# A minibinder against a pyridoxamine 5'-phosphate oxidase family protein

A tryptophan, set in a helix just after a proline, was the most distinctive residue of this site. The rest of the surface mixed nonpolar side chains with charged and polar groups. The target was a pyridoxamine 5'-phosphate oxidase family protein from Bacteria candidate phyla, and the binder was a helical protein of 92 residues.

Target sequence: MTRSLGPALPPELFARLSQSDLPAVLGRGVPLVTVDADGRPHPMLCSYLELLAAEPAVIRLVIGASGRTGRNLDERGACTLLFVEAERTVYVKCRTAGRRFTAGELARFDLAVEDVLEDSPADWETGVRITGGITFAPAPALDAPWSKATLSALRAERPSS

Starting binder: GEEAIKKVLEMAEAGEDPLTVGFKYVKFLEKTDPSKVSAEVIEILGKSAKILAKEFKEKDDNSLEARMLMGNMHFAYLEFAEAFEKSQKEKS

The predicted pose of the binder on its target:
Amino acid sequence: MTRSLGPALPPELFARLSQSDLPAVLGRGVPLVTVDADGRPHPMLCSYLELLAAEPAVIRLVIGASGRTGRNLDERGACTLLFVEAERTVYVKCRTAGRRFTAGELARFDLAVEDVLEDSPADWETGVRITGGITFAPAPALDAPWSKATLSALRAERPSS
Amino acid sequence: GEEAIKKVLEMAEAGEDPLTVGFKYVKFLEKTDPSKVSAEVIEILGKSAKILAKEFKEKDDNSLEARMLMGNMHFAYLEFAEAFEKSQKEKS
Repeated sequence: MTRSLGPALPPELFARLSQSDLPAVLGRGVPLVTVDADGRPHPMLCSYLELLAAEPAVIRLVIGASGRTGRNLDERGACTLLFVEAERTVYVKCRTAGRRFTAGELARFDLAVEDVLEDSPADWETGVRITGGITFAPAPALDAPWSKATLSALRAERPSS
Repeated sequence: GEEAIKKVLEMAEAGEDPLTVGFKYVKFLEKTDPSKVSAEVIEILGKSAKILAKEFKEKDDNSLEARMLMGNMHFAYLEFAEAFEKSQKEKS
């Protein structure tokens, strides 16, 4: 069953998204769902390298500047991040805060957390567990140019004006 | 040398598989000293990157693999071009 935890990241997810131990999660995928003009959900697969929680209510996202997800965020702002993990599954519903800014071919979006949904078994669901999430290989190398540029864009101060 | 990157541009212009061409592009940058190339190489790198970026995706999102490769091509080019410019100033 799912239940709301309110408009802030729970402490464990915040710590993970603050990149306190990024190498431990580099090979994990994080689905991101945005809204098309006709109301259809549009999925994309992100990585933990592309996400940074600035505070429990704000997630910074860096993706390619020219994609459909970025256009959906510009136009409608709404999105959901799906953190599916063996011990805990959490869906984070967000809305863009401010306009995108760019760092070369990358776009930075700041996402205000609006609602956090925990998907956990009810007491009567003891026989079914999520055993893992999406993983991929090879994981990005932290010293690769894309990785360095992405991390730099995530950590950049938002331009004034 | 320079013949390798000219072939990368030719392959990109011919519409060859962009993942294959992109990997060759990145390998060229990894193995080449930016202080030892001409300004023509920098121009060819820039043109090739633009063609490949256009071929990867214009309507939907790129896959994680394609985004990693595109990003590595783009940002390695910027690092390479910056090192080239620095080496030219030191020669003057």

Every structure and verdict here came from computed predictions of the interface, with no affinity measured.

In the starting model, the binder met the target through helix 4 and the loop leading into it. Each step mutated the parent sequence, meaning the best design up to that point, and only predicted improvements were carried forward.

## Polar contacts of helix 4 and the preceding loop

N72Y was predicted to weaken binding greatly. The binder's N72, midway along helix 4, had hydrogen-bonded to the backbone of that tryptophan, target W146. With tyrosine there, the binder could not be placed with confidence. The ring was probably too large for a spot where a short amide had reached the target's main chain.

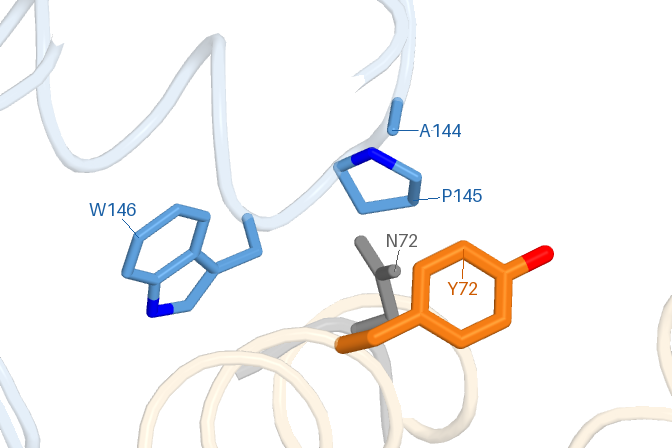
N72Y beside target A144, P145 and W146, with the old side chain gray, the new one orange and the target's residues blue. Only one of the repeated predictions is pictured each time, with dashes for its possible hydrogen bonds; the description keeps to bonds found in a majority of the models.

D60T+R67I was also expected to hurt badly. In the parent sequence, loop residue D60 formed a salt bridge with target R68. R67, on helix 4, lay against target M44, hydrogen-bonded to the backbone of L45 and paired with E50. The mutations removed both charges, and no reliable complex emerged. Isoleucine could have made none of arginine's polar contacts, but the loss could not be assigned to either mutation alone.

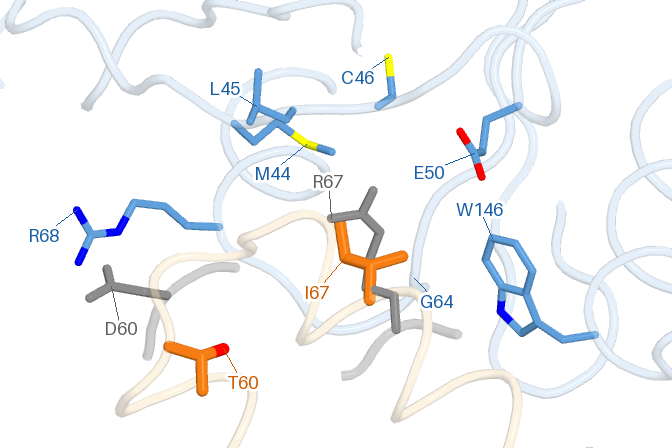
D60T+R67I with target residues including M44, L45, E50 and R68.

D61L was predicted to be harmless but no help, so the parent sequence stood. The binder's D61 had rested on target R68 and hydrogen-bonded to H42, T69 and the backbone of R68 and T69. Leucine kept no lasting contact, and the neighboring D60 lost its salt bridge too. The contacts did not explain why losing so much cost so little.

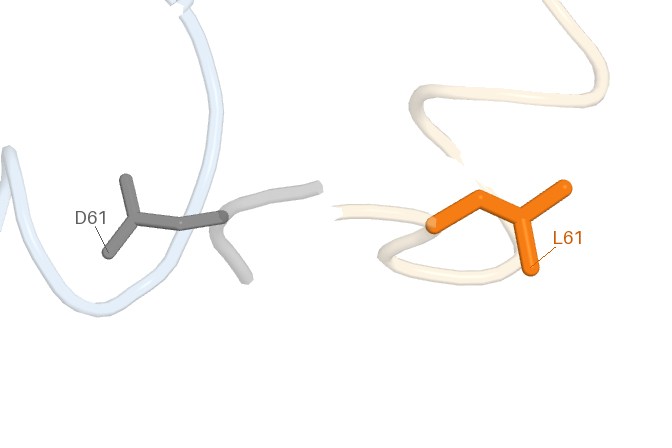
D61L, with the old binder laid onto the new pose and no target residue near enough to draw.

## The middle and far end of helix 4

E79A left predicted binding about where it was and was not kept. Alanine gave up the salt bridge from the binder's E79 to target K148 and made nothing in its place. That pair apparently contributed little, as is common for charges that water can reach.

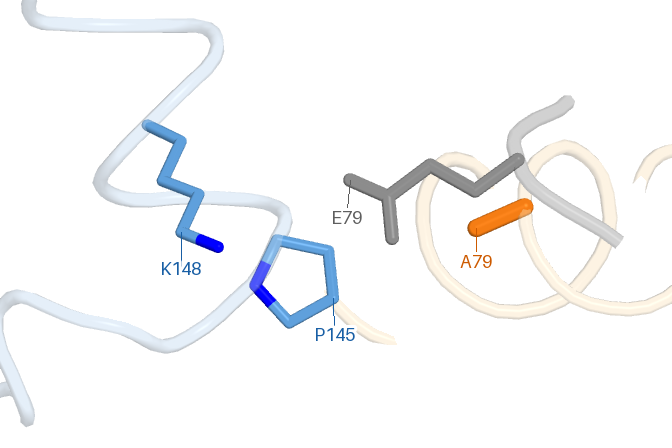
E79A near target P145 and K148.

The N72Q+F75L variant was expected to be a far weaker binder. The binder's F75 had nestled against a nonpolar patch of target L106, P145 and A149, while N72 held the W146 backbone. The variant found no convincing placement. Both mutations were conservative, yet glutamine may have overshot the hydrogen bond, leucine may have underfilled the patch, or both.

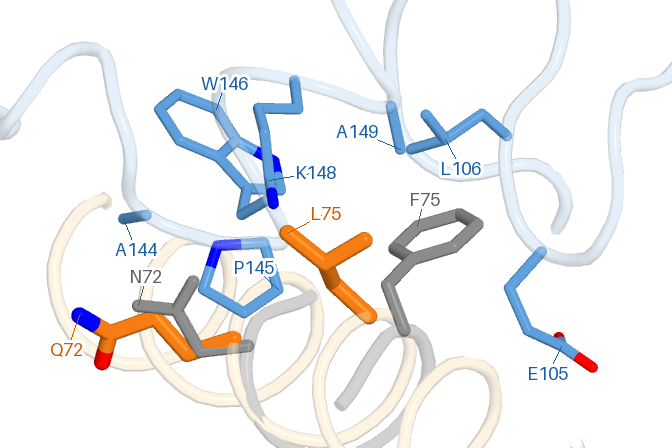
N72Q+F75L laid onto the earlier design's pose, near target L106, P145, W146 and A149.

G71Y+F75W was predicted to impair binding severely. The binder's G71 had only grazed target W146, one helical turn from F75 and its patch. With both positions enlarged, the modelled complex became unreliable. Crowding seemed the likely cause, although either new ring could have been responsible.

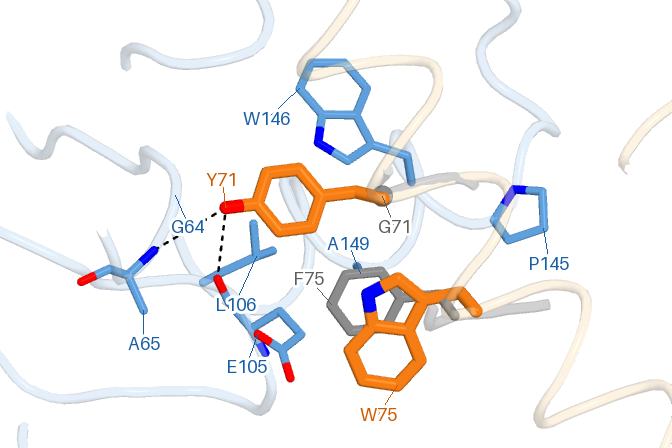
G71Y+F75W among target residues including G64, L106, P145 and W146.

E79K was predicted to be harmful, though less drastically. It replaced the binder's acidic partner for target K148 with a like charge, and the pose became uncertain. Since alanine had been tolerated here, repulsion was a better explanation than the missing salt bridge.

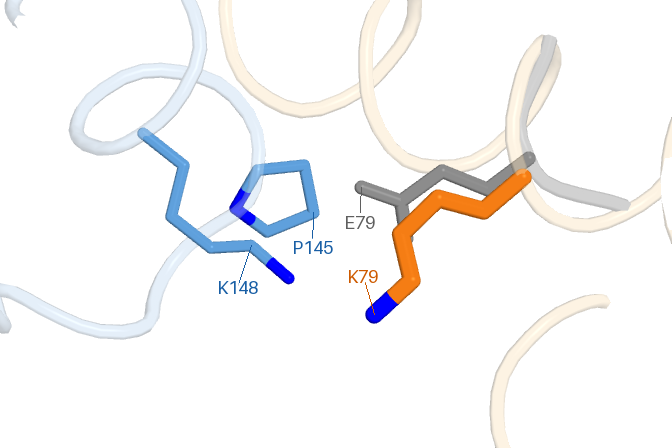
E79K laid onto the earlier design's pose, beside target P145 and K148.

## Where the loop joins helix 4

L64F was expected neither to help nor to hurt, leaving the starting design as the parent sequence. The binder's L64 touched target F136, and phenylalanine kept that contact while spreading onto L45, C46 and S47. There was evidently room for a ring, but the wider contact brought no predicted benefit.

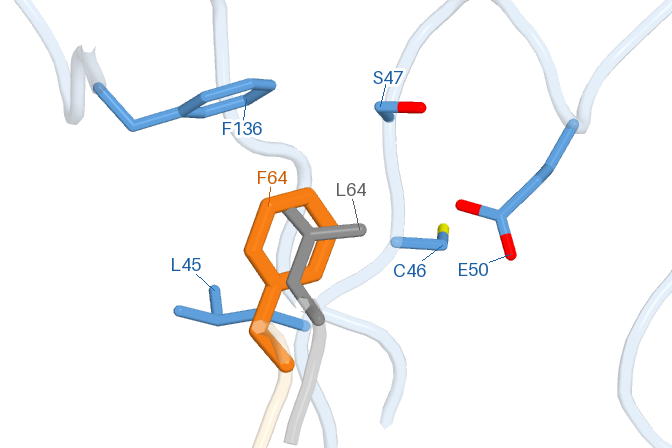
L64F with target L45, C46, S47, E50 and F136.

N62D was predicted to strengthen binding greatly, and this variant became the parent sequence. Asparagine at this loop position had made no persistent contact. Aspartate hydrogen-bonded to target H42 and to both the side chain and backbone of T69, and it leaned on M44. Farther along, the binder's N72 now also packed against target W146. The two side chains were nearly the same size, so the gain plausibly came from the carboxylate being a stronger hydrogen-bond acceptor.

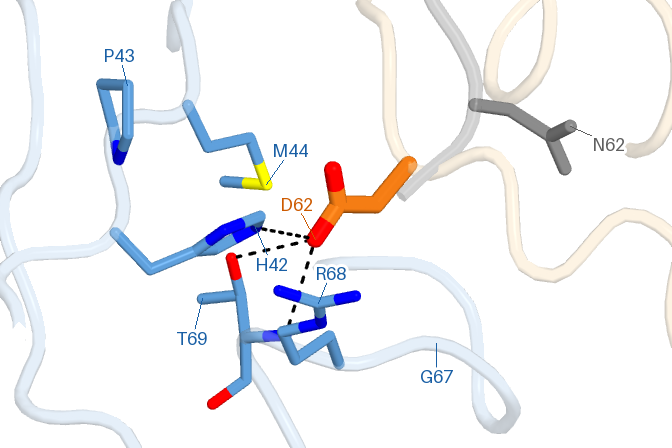
N62D among target residues including H42, M44, R68 and T69.

## Around the target's E105, T69 and P145

F23K+M70F was predicted to improve binding, and both mutations entered the parent sequence. Binder position 23, on helix 2, had no regular contact with the target before or after. On helix 4, M70 had been similarly idle, whereas F70 packed against target E105, which also gained a salt bridge from the binder's K57. The ring may have steadied the glutamate for that pairing. The contacts pointed toward position 70, but neither mutation was tested alone.

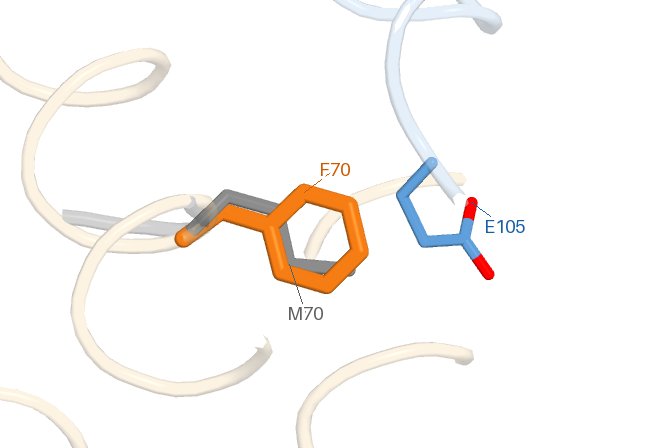
M70F beside target E105.

With D62Q, the design was expected to be a much weaker binder. The binder's D62 had been holding target T69 and touching M44, and glutamine sustained neither contact. Its neighbors engaged instead, D60 with target R68 and D61 with target H42 and the R68 backbone, but they did not make up the loss. Both amides had now fared far worse than aspartate, which suggested that the negative charge mattered, perhaps together with a short reach.

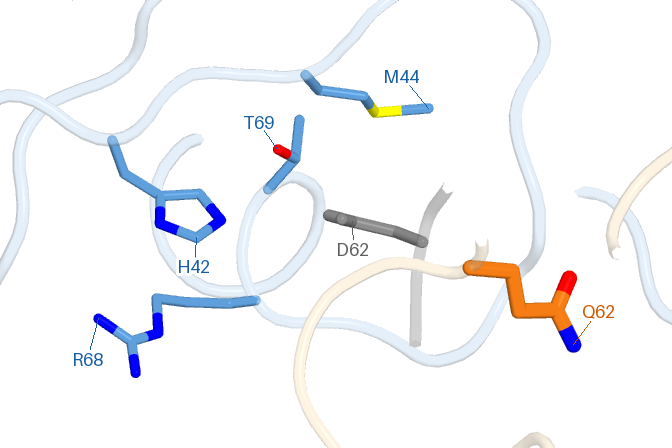
D62Q with target H42, M44, R68 and T69.

F75V was predicted to be very harmful. Without the binder's phenyl ring against target L106, P145 and A149, no trustworthy pose remained. This step isolated position 75, which had previously changed only alongside other mutations. Valine was presumably too short to cover the patch, and its branching near the backbone may also have suited the helix poorly.

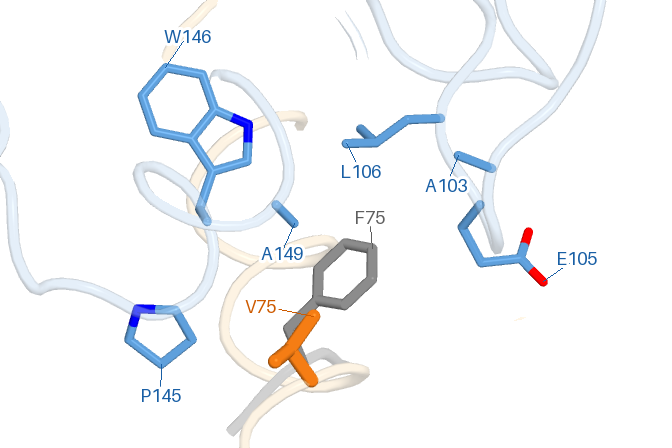
F75V facing target residues including L106, P145, W146 and A149.

F70W was expected to hurt, so phenylalanine stayed. Tryptophan still lay against target E105 and extended to L106, but the salt bridge from the binder's K57 to E105 disappeared. The larger ring may have disturbed that pair, costing more than its added packing returned.

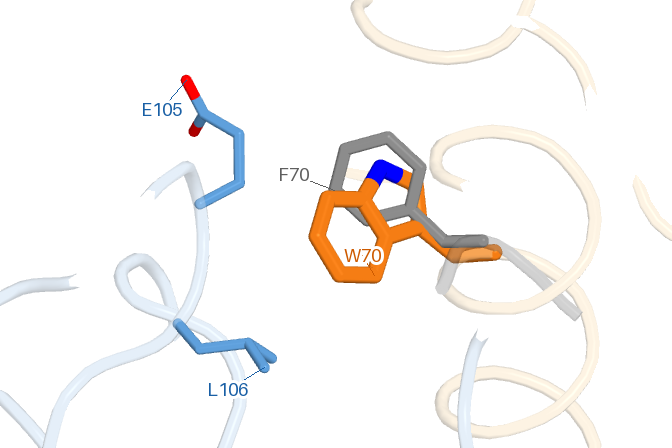
F70W beside target E105 and L106.

R67L+F70G was predicted to weaken binding sharply. It removed the binder arginine that engaged target M44, L45 and E50, along with the ring on target E105, and the binder's position was no longer well defined. Glycine may also have loosened helix 4. Both variants lacking R67 had fared very badly, consistent with an important role for it, though each carried another mutation.

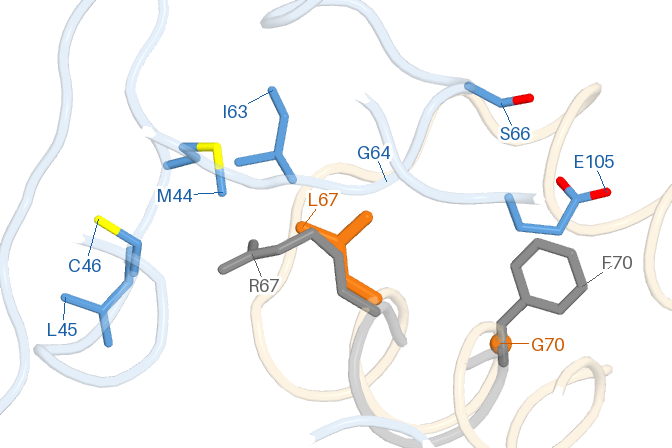
R67L+F70G with target residues including M44, L45, C46 and E105.

A76G was predicted to be helpful and was carried forward. The binder's A76 had pressed against target P145, whereas glycine only brushed it. Glycine usually costs a helix some stability, and the contacts offered no clear reason for the gain. Possibly losing the methyl group let helix 4 sit more comfortably against the proline.

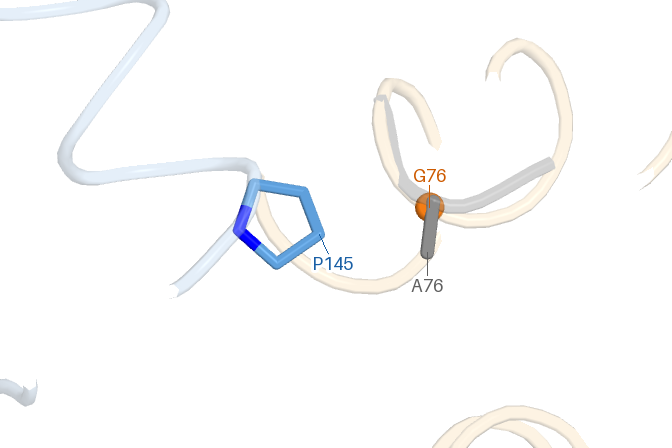
A76G next to target P145.

## The interface as a whole

The best design combined F23K+N62D+M70F+A76G. It was expected to be a far stronger binder than the start, and its interface was modelled with confidence.

Final binder: GEEAIKKVLEMAEAGEDPLTVGKKYVKFLEKTDPSKVSAEVIEILGKSAKILAKEFKEKDDDSLEARMLFGNMHFGYLEFAEAFEKSQKEKS

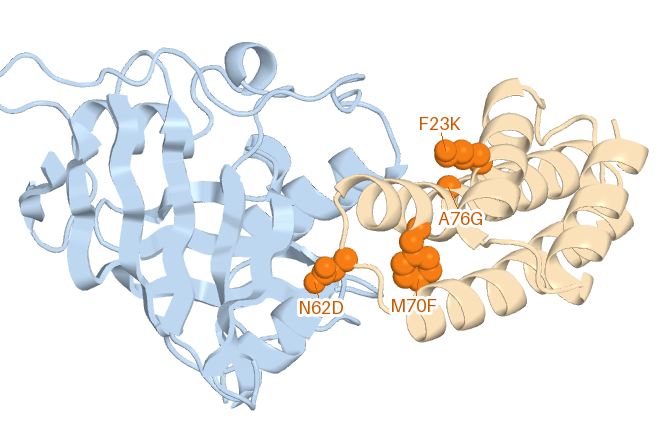
The whole final complex, with the target pale blue, the binder pale orange and the side chains that differ from the start as orange spheres.

The predictions favored aspartate at binder position 62, facing target H42, M44 and T69, and phenylalanine at 75, covering target L106, P145 and A149. They also favored a small amide, asparagine, at binder position 72 for the target's W146 backbone. Paired mutations supported keeping the binder's R67, whose length and charge suited target M44, L45 and E50. Against target E105, the preferred arrangement was the binder's F70 with a salt bridge from K57, and beside target P145, glycine was preferred to alanine at 76. The binder's M68, on target P140 and W146, and its H74, on target E105, completed the packing but were never varied.

Binder positions 61, 64 and 79 were more forgiving, accepting leucine, phenylalanine and alanine respectively. The predictions argued against a positive charge opposite target K148, an amide at binder position 62, a small side chain at 75, tryptophan at 70 and tyrosine at 72, as well as against enlarging 71 and 75 together.